Q: The target is an archaeal pyridoxamine 5'-phosphate oxidase N-terminal domain-containing protein.

Target sequence: MMPIGVKELFENSKLVSLGTADRDGNPNVVPIFWKKILDEDRIILLDNFMRATKENILQNKKVCLSFWDPDTEEAYKIKGDAIYHSKGPVYERGREFMLKKKNKSPRGVVEVIVTEIYTIKPGPDAGKRIA

Starting minibinder: MEKKLLKEMRKFLKEMMDDDDEEDFSDEEVLQIMISFLFFAQLELQTVYEMLGGNPKVKKQVEEEQKELQEAAEVLMKELEEVEEEKQ

Folding the sequences together gives this model.
């Protein structure tokens, strides 16, 4: 369950940093701008131009997300399991979100099932698990 | 001297945002977004590496990539200072 402060920062951030890795553990990090909280345990990220990131997710479901507020220095890290959708109910949720803002459909939608949440705000609590 | 870099960063951001022309960032905003991302990307590379069991053969590559990200952030911080000076 995502704390309200985590949800608020996620929604107010311009982007999240998405970390993935291939089956050998080679990491890749990209910024994601099209993002939305689906419910208490799920986030969706829209795939318009993912290449290595999509390949990584299809090989290795473990992902992490980071987002922050540069003014307050609040920052969180989320670990989760990713599922790539090119159709179906989760895909349609992402498509509806994109259609409201653009007249386009995404190539796919990454569903992230949240498993762990950490604060990464600089200070004595940096790195602590909060959910 | 780093105007080509700003152009490449704008192109990168536009690609990530699906060529969305409604996002019109100032030079200052582009630099701030990219600096923040470069800082957090270094942390996230470490997180992904640890999350997957820390393969020693990947560790050196991760550290090299983190160093490159830090160096890029320092370049952009200098560019941000120049942009802020021109506003004054």
């Amino acid at each position: 369950m995502m704390p309200i402060g985590v949800k608020e920062l996620f929604e107010n951030s311009k982007l999240v940093s998405l970390g993935t890795a291939d089956r050998d553990g080679n990491p890749n990090v990209v910024p994601i701008f099209w993002k939305k909280i689906l419910d208490e345990d799920r986030i969706i990220l829209l795939d318009n131009f993912m290449r290595a990131t999509k390949e990584n997710i299809l090989q290795n479901k473990k992902v992490c997300l980071s987002f922050w507020d540069p003014d307050t220095e609040e920052a969180y890290k989320i670990k989760g399991d990713a599922i790539y959708h090119s159709k179906g109910p989760v895909y349609e949720r992402g498509r509806e979100f994109m259609l409201k803002k653009k007249n386009k459909s995404p190539r796919g939608v990454v569903e992230v099932i949240v498993t762990e949440i950490y604060t990464i705000k600089p200070g004595p609590d940096a790195g602590k698990r909060i959910a | 001297m780093e105007k080509k870099l700003l152009k490449e960063m704008r192109k990168f951001l536009k690609e990530m945002m699906d060529d969305d022309d409604e996002e019109d960032f100032s030079d200052e905003e582009v630099l701030q977004i990219m600096i923040s991302f470069l800082f957090f990307a270094q942390l996230e590379l470490q997180t992904v590496y640890e999350m997957l069991g820390g393969n020693p053969k990947v560790k050196k590559q991760v550290e090299e990539e983190q160093k490159e990200l830090q160096e890029a952030a320092e370049v952009l911080m200098k560019e941000l200072e120049e942009v802020e000076e021109e506003k004054q």

Nothing here is measured in an assay; every structure and every effect on binding is a model's prediction.

Were the binder to carry E44K, how would it fare relative to the starting design, our template?

A: Likely far worse. The binder's Glu44, on helix 2, hydrogen-bonds to the target's Ser17 and the backbone of Gly19 and Leu65, while lying against Leu18, Val29 and Cys64. With lysine, no reliable bound structure emerges. Lysine is longer, carries the opposite charge and cannot accept hydrogen bonds, so it probably suits this pocket poorly. The template stays.

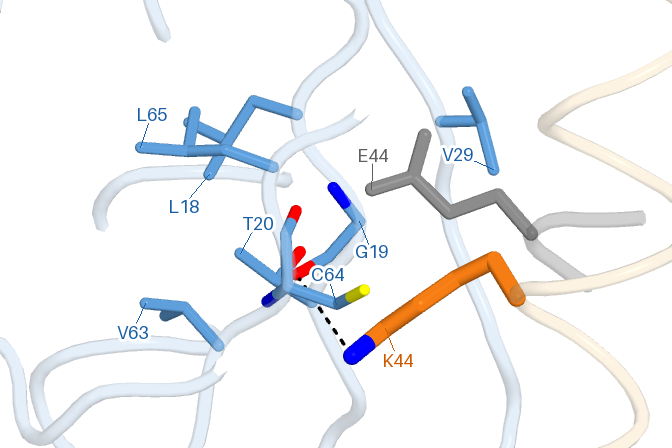
E44K near the target's Gly19, Val29 and Leu65, with the old side chain gray, the new one orange and target residues blue. Each close-up shows one of several predicted models, with close polar atoms joined by dashes; the description keeps to bonds found in a majority of the models.

Q: How does E44Y/V58S alter the interaction?

A: The predicted interaction is greatly diminished, and both mutations are dropped. Tyrosine brings a bulky ring to Glu44's site, while serine shrinks the helix 3 valine that rests on the target's Gly25 and Asn26. The binder's placement becomes uncertain, and the two effects cannot be separated.

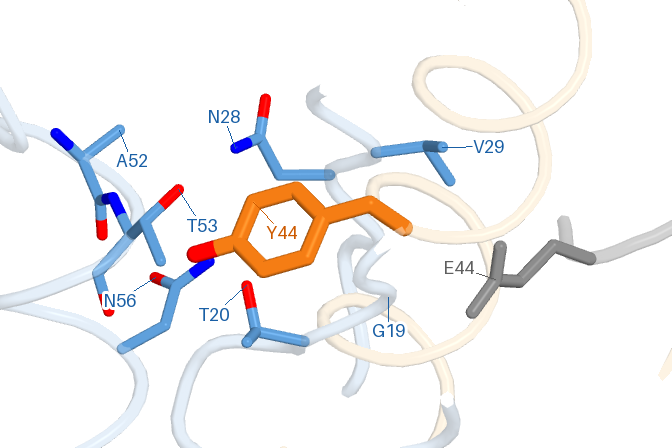
E44Y, laid onto the template's pose, near the target's Gly19, Thr20 and Val29.

Q: Can you tell me whether M17F damages the interface?

A: Yes, binding likely suffers badly. The binder's Met17, on helix 1, leans on the target's Phe33. An aromatic partner might seem attractive, but the variant has no dependable pose. Perhaps a rigid ring cannot settle where flexible methionine does. Met17 stays.

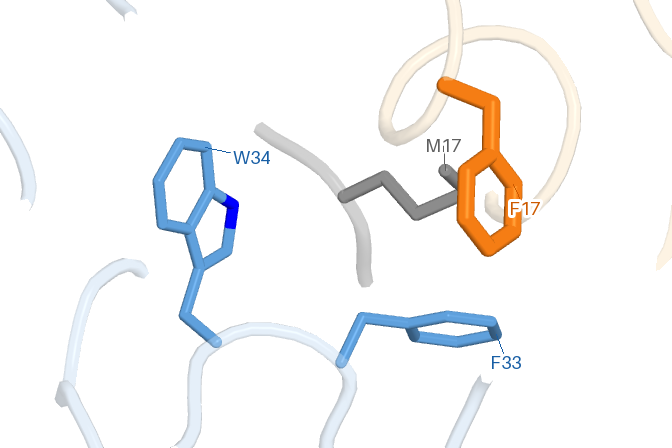
M17F, laid onto the template's pose, beside the target's Phe33 and Trp34.

Q: Is the F37P variant worse at binding than the template?

A: Yes, it is predicted to be far worse. The binder's Phe37, on helix 2, covers the target's Ser17, Val29, Val30 and Pro31. Proline removes that broad nonpolar surface and tends to break helices; either could explain why no clear complex is modelled. The template is unchanged.

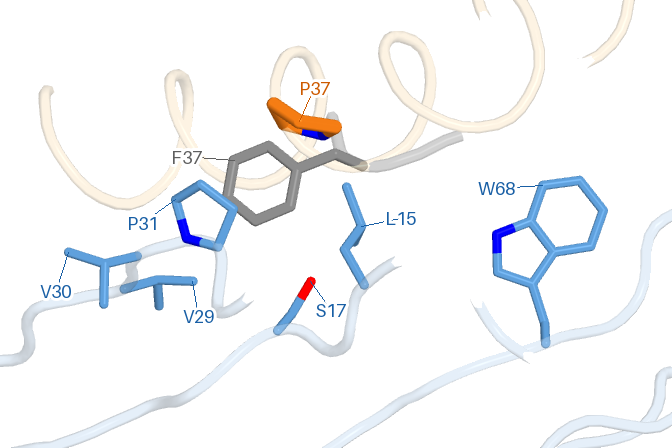
F37P facing the target's Ser17, Val29, Val30 and Pro31.

Q: Say what M16L/E22N does to the interaction.

A: Nothing notable; the interaction is expected to hold. On helix 1, Leu16 meets the target's Pro31 and Phe33 just as methionine does, as befits a nonpolar side chain of similar size. The binder's loop position 22 has no lasting contact before or after. Neither mutation is kept.

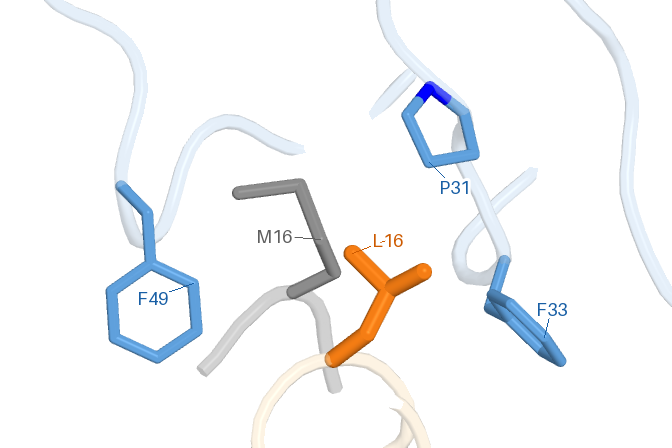
M16L beside the target's Pro31, Phe33 and Phe49.

Q: Would F37Y/E44A make the binder better?

A: Probably not; it looks far worse, so the template stands. Tyrosine adds a hydroxyl over the largely nonpolar patch around the target's Val29 and Pro31, and alanine removes the carboxylate that bonds to its Ser17, Gly19 and Leu65. There is no trustworthy pose, and this step cannot divide the blame.

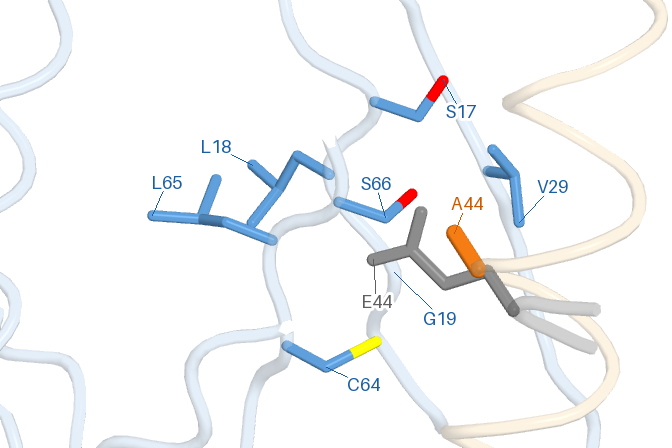
E44A among the target's Ser17, Gly19, Cys64 and Leu65.

Q: Were the binder to carry E44Q, how would it fare?

A: Likely far worse than the template, which stays. Glutamine is nearly glutamate's size, yet the binder no longer docks convincingly. The amide removes the charge and turns an acceptor into a donor, suggesting that the pocket by the target's Ser17 wants a carboxylate.

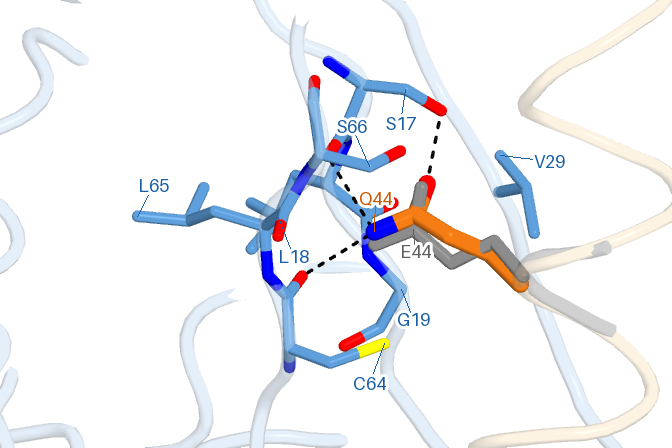
E44Q among the target's Ser17, Leu18, Gly19 and Leu65.

Q: State how N55Q alters the interaction.

A: The computed interaction is diminished, so Asn55 is retained. This binder loop residue only grazes the target's Asp24, and the longer glutamine does the same. The contacts don't explain the loss.

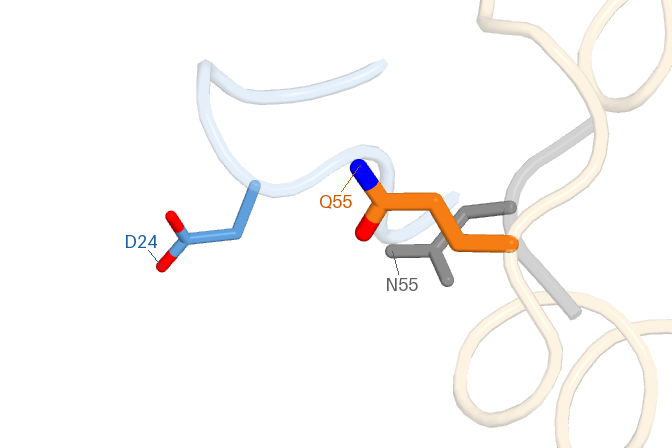
N55Q beside the target's Asp24.

Q: Does F37Y/V58I damage the interface?

A: Yes, binding likely suffers, and the pair is set aside. Position 37 gains a hydroxyl near the target's Val29 and Pro31, position 58 gains bulk by its Gly25 and Asn26, and the pose is left in doubt. The loss is smaller than with F37Y/E44A, hinting that removing the carboxylate matters there, but neither step isolates the tyrosine.

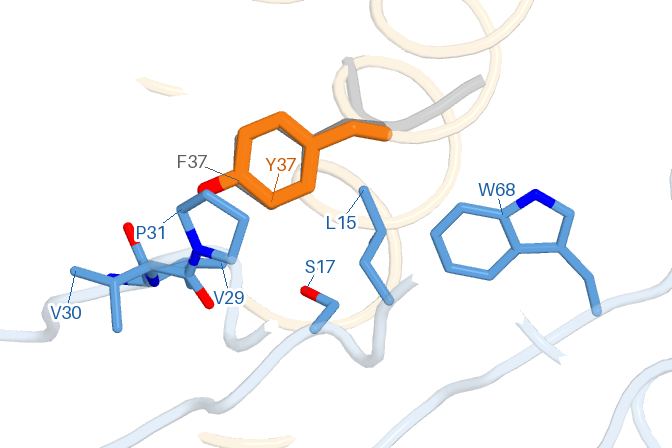
F37Y facing the target's Leu15, Ser17, Val29 and Pro31.

Q: Is M17Y/A41M worse at binding than the template?

A: Yes, far worse in the prediction, and neither mutation is kept. Tyrosine again puts a ring by the target's Phe33, while methionine replaces a small helix 2 alanine sitting against its Val29. Crowding at either site is plausible, though there is no credible structure to check.

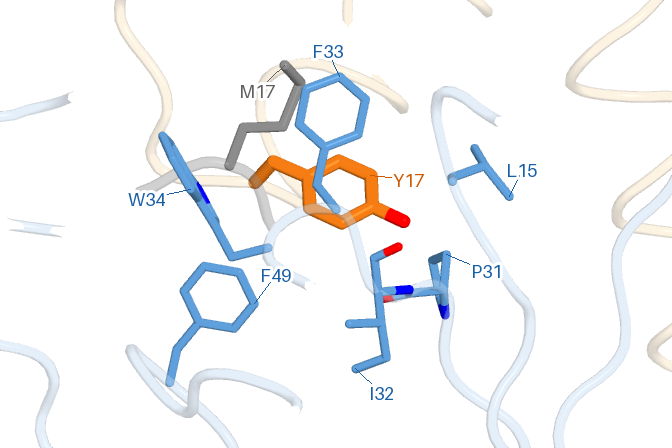
M17Y near the target's Pro31, Phe33 and Trp34.

Q: Say what E44D does to the interaction.

A: It is predicted to tighten it greatly. Asp44 keeps the hydrogen bond to the target's Ser17, adds one to Ser66 and still touches Val29 and Cys64, while giving up the bonds to the Gly19 and Leu65 backbone. The binder's Phe40 now also meets the target's Ser66. The shorter side chain apparently holds the same charge in a better place for the serine hydroxyls. This variant becomes the template.

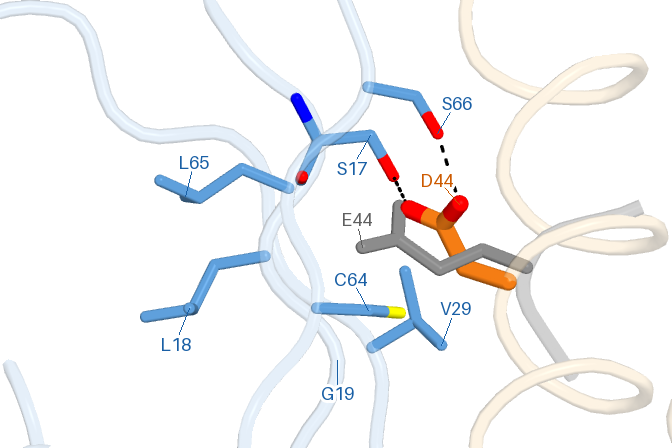
E44D among the target's Ser17, Val29, Cys64 and Ser66.

Q: Would M17A make this binder better?

A: Probably not; it looks unchanged. Ala17 still reaches the target's Phe33, and its backbone hydrogen-bonds to Trp34, while the binder's Asp18 loses contact with that tryptophan. Methionine's length thus seems dispensable, even though a ring fares badly here. The template keeps Met17.

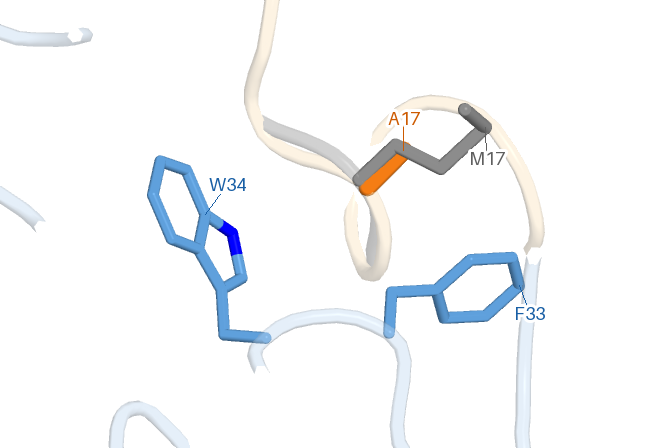
M17A beside the target's Phe33 and Trp34.

Q: Were the binder to carry M17A/I33Y, how would it fare?

A: Likely on par with the template, which stays. On helix 2, Ile33 only brushes the target's Lys14 and Leu15. Tyrosine lies against both, reaches Trp68 and Pro70, and hydrogen-bonds to the Lys14 backbone. The binder's Met9 also picks up the target's Leu15, Pro31 and Phe33. However, the binder's Ala17 has no stable contact, its Leu13 and Met16 leave the target's Phe33, and Met16 leaves Phe49 too. Gains and losses may cancel.

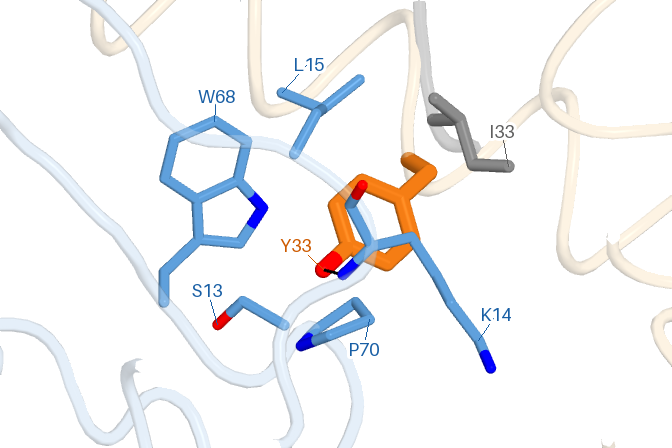
I33Y near the target's Lys14, Leu15, Trp68 and Pro70.

Q: How does F40L/E65M alter the interaction?

A: The modelled interaction is enhanced. On helix 2, Phe40 contacts the target's Ser66, Trp68, Ala75 and Ile120; leucine keeps Ser66 and Trp68 and trades the others for Ser17 and Phe67. Position 65, on helix 3, merely skims the target's Pro27 with either side chain. Elsewhere, the binder's Ile33 gains the target's Lys14 and Phe33, and its Asp18 exchanges the target's Trp34 and Lys102 for Met98. The smaller leucine may let helix 2 seat better, but neither mutation is tried alone. Both join E44D in the template.

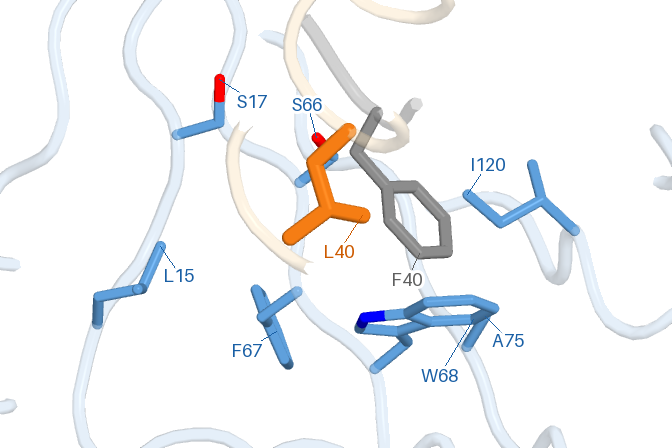
F40L among the target's Ser17, Ser66, Phe67 and Trp68.

Q: Can you tell me whether D21H damages the interface?

A: No, binding likely holds. The binder's loop residue Asp21 scarcely reaches the target's Lys102, and histidine finds no steady partner. The binder's Asp18 swaps its contact with the target's Met98 for a backbone hydrogen bond to Lys102, and its Met65 settles on the target's Pro27, with no evident net benefit. D21H is not carried forward.

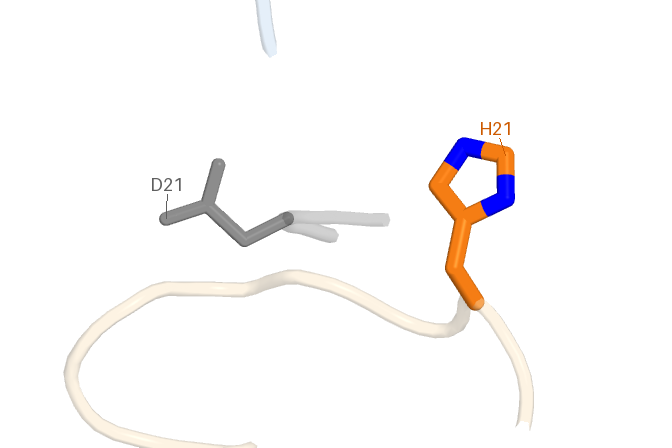
D21H, with the old binder laid onto the new pose and no target residue close enough to draw.

Q: Is L52V worse at binding than the template?

A: No, they're predicted to be comparable. In the template, Leu52 on helix 2 only lightly touches the target's Ala21, Gly25 and Asn60. Valine rests against Ala21, and small shifts elsewhere run both ways: the binder's Val48 gains the target's Cys64, for instance, while its Phe39 loses the target's Trp68. This edge seems to accept either nonpolar side chain. Leu52 stays.

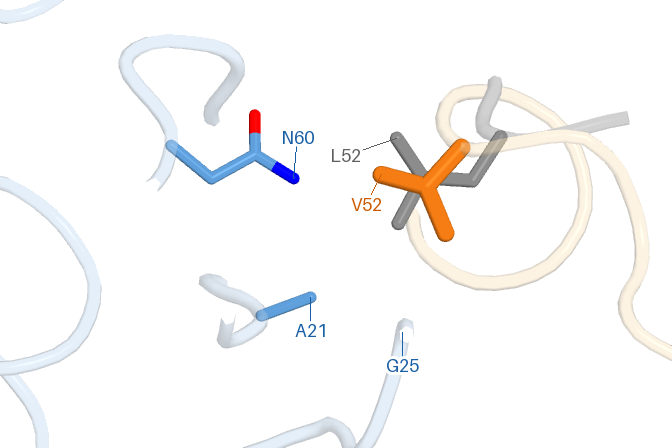
L52V near the target's Ala21, Gly25 and Asn60.

Q: Say what V48N does to the interaction.

A: It is expected to loosen it sharply. Val48, a turn along helix 2 from Asp44, sits on the target's Gly19, Thr20 and Ala21. Asparagine keeps only Thr20, and the binder's Val62 loses the target's Pro27. New contacts from the binder's Asp44 and Met65, to the target's Gly19 and Pro27 respectively, don't compensate. A polar amide here probably sheds water without finding hydrogen bonds in return. Val48 is retained.

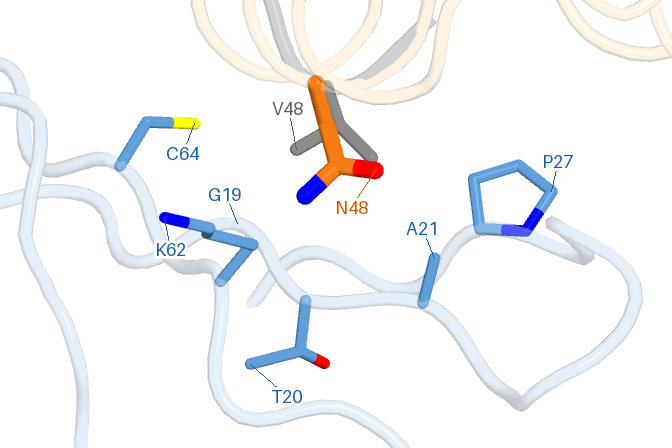
V48N facing the target's Gly19, Thr20 and Ala21.

Q: Would F37E make the binder better?

A: Probably not; it looks far worse. The template's Phe37 spans the target's Leu15, Ser17, Val29, Val30 and Pro31, and with glutamate no convincing complex is found. Losing the ring and pressing a charge against that mostly nonpolar surface are likely both costly. Phe37 stays.

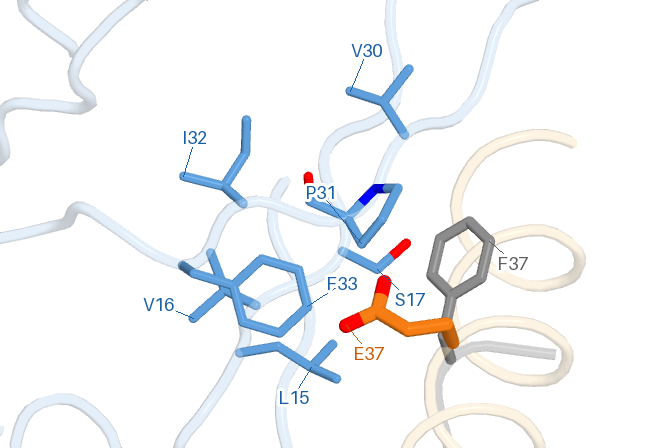
F37E, laid onto the template's pose, near the target's Leu15, Ser17, Val30 and Pro31.

Q: Were the binder to carry D21E, how would it fare?

A: Likely on par with the template, so it is not adopted. Despite its extra reach, glutamate makes no persistent contact where aspartate brushes the target's Lys102, and the binder's Asp18 loses the target's Met98. As with histidine, position 21 seems to matter little.

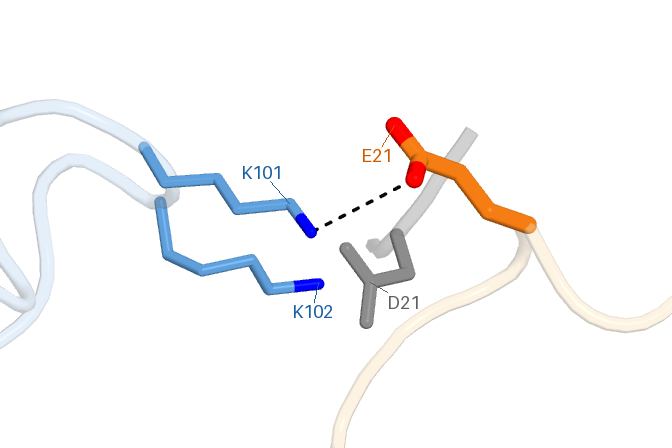
D21E near the target's Lys101 and Lys102.

Q: Which design comes out best overall?

A: The one carrying F40L/E44D/E65M. It is predicted to bind far better than the start, and its interface is modelled with confidence.

Final sequence: MEKKLLKEMRKFLKEMMDDDDEEDFSDEEVLQIMISFLFLAQLDLQTVYEMLGGNPKVKKQVEEMQKELQEAAEVLMKELEEVEEEKQ

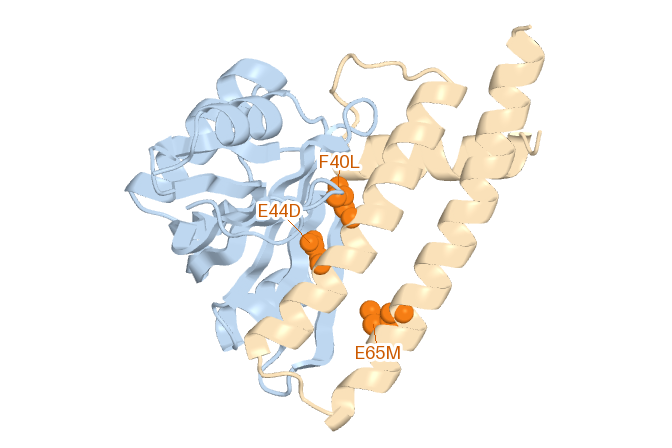
The whole final complex, with the target pale blue, the binder pale orange and the side chains changed by F40L/E44D/E65M as orange spheres.

Q: What does this target want from a binder?

A: The predictions favor an interface built on helix 2, with a short carboxylate at position 44. In the final complex, Asp44 hydrogen-bonds to the target's Ser17, Ser66 and Leu18 backbone. Aspartate does far better there than glutamate, and glutamine and lysine far worse.

Around it, they favor nonpolar side chains: phenylalanine at 37 over the target's Val29 to Pro31, and valine at 48 against its Gly19 to Ala21. Leucine at 40, beside the target's Trp68, is favored together with methionine at 65, their separate shares unknown. On helix 1, facing the target's Phe33, methionine or leucine serves at 16, and methionine or alanine at 17.

They disfavor proline or glutamate at 37, asparagine at 48, an aromatic ring at 17 and, for unclear reasons, glutamine at 55. Tyrosine at 37 and bulk at 41 are suspect, though seen only in pairs. The mutations tried at binder positions 21, 22, 33 and 52 leave predicted binding about the same.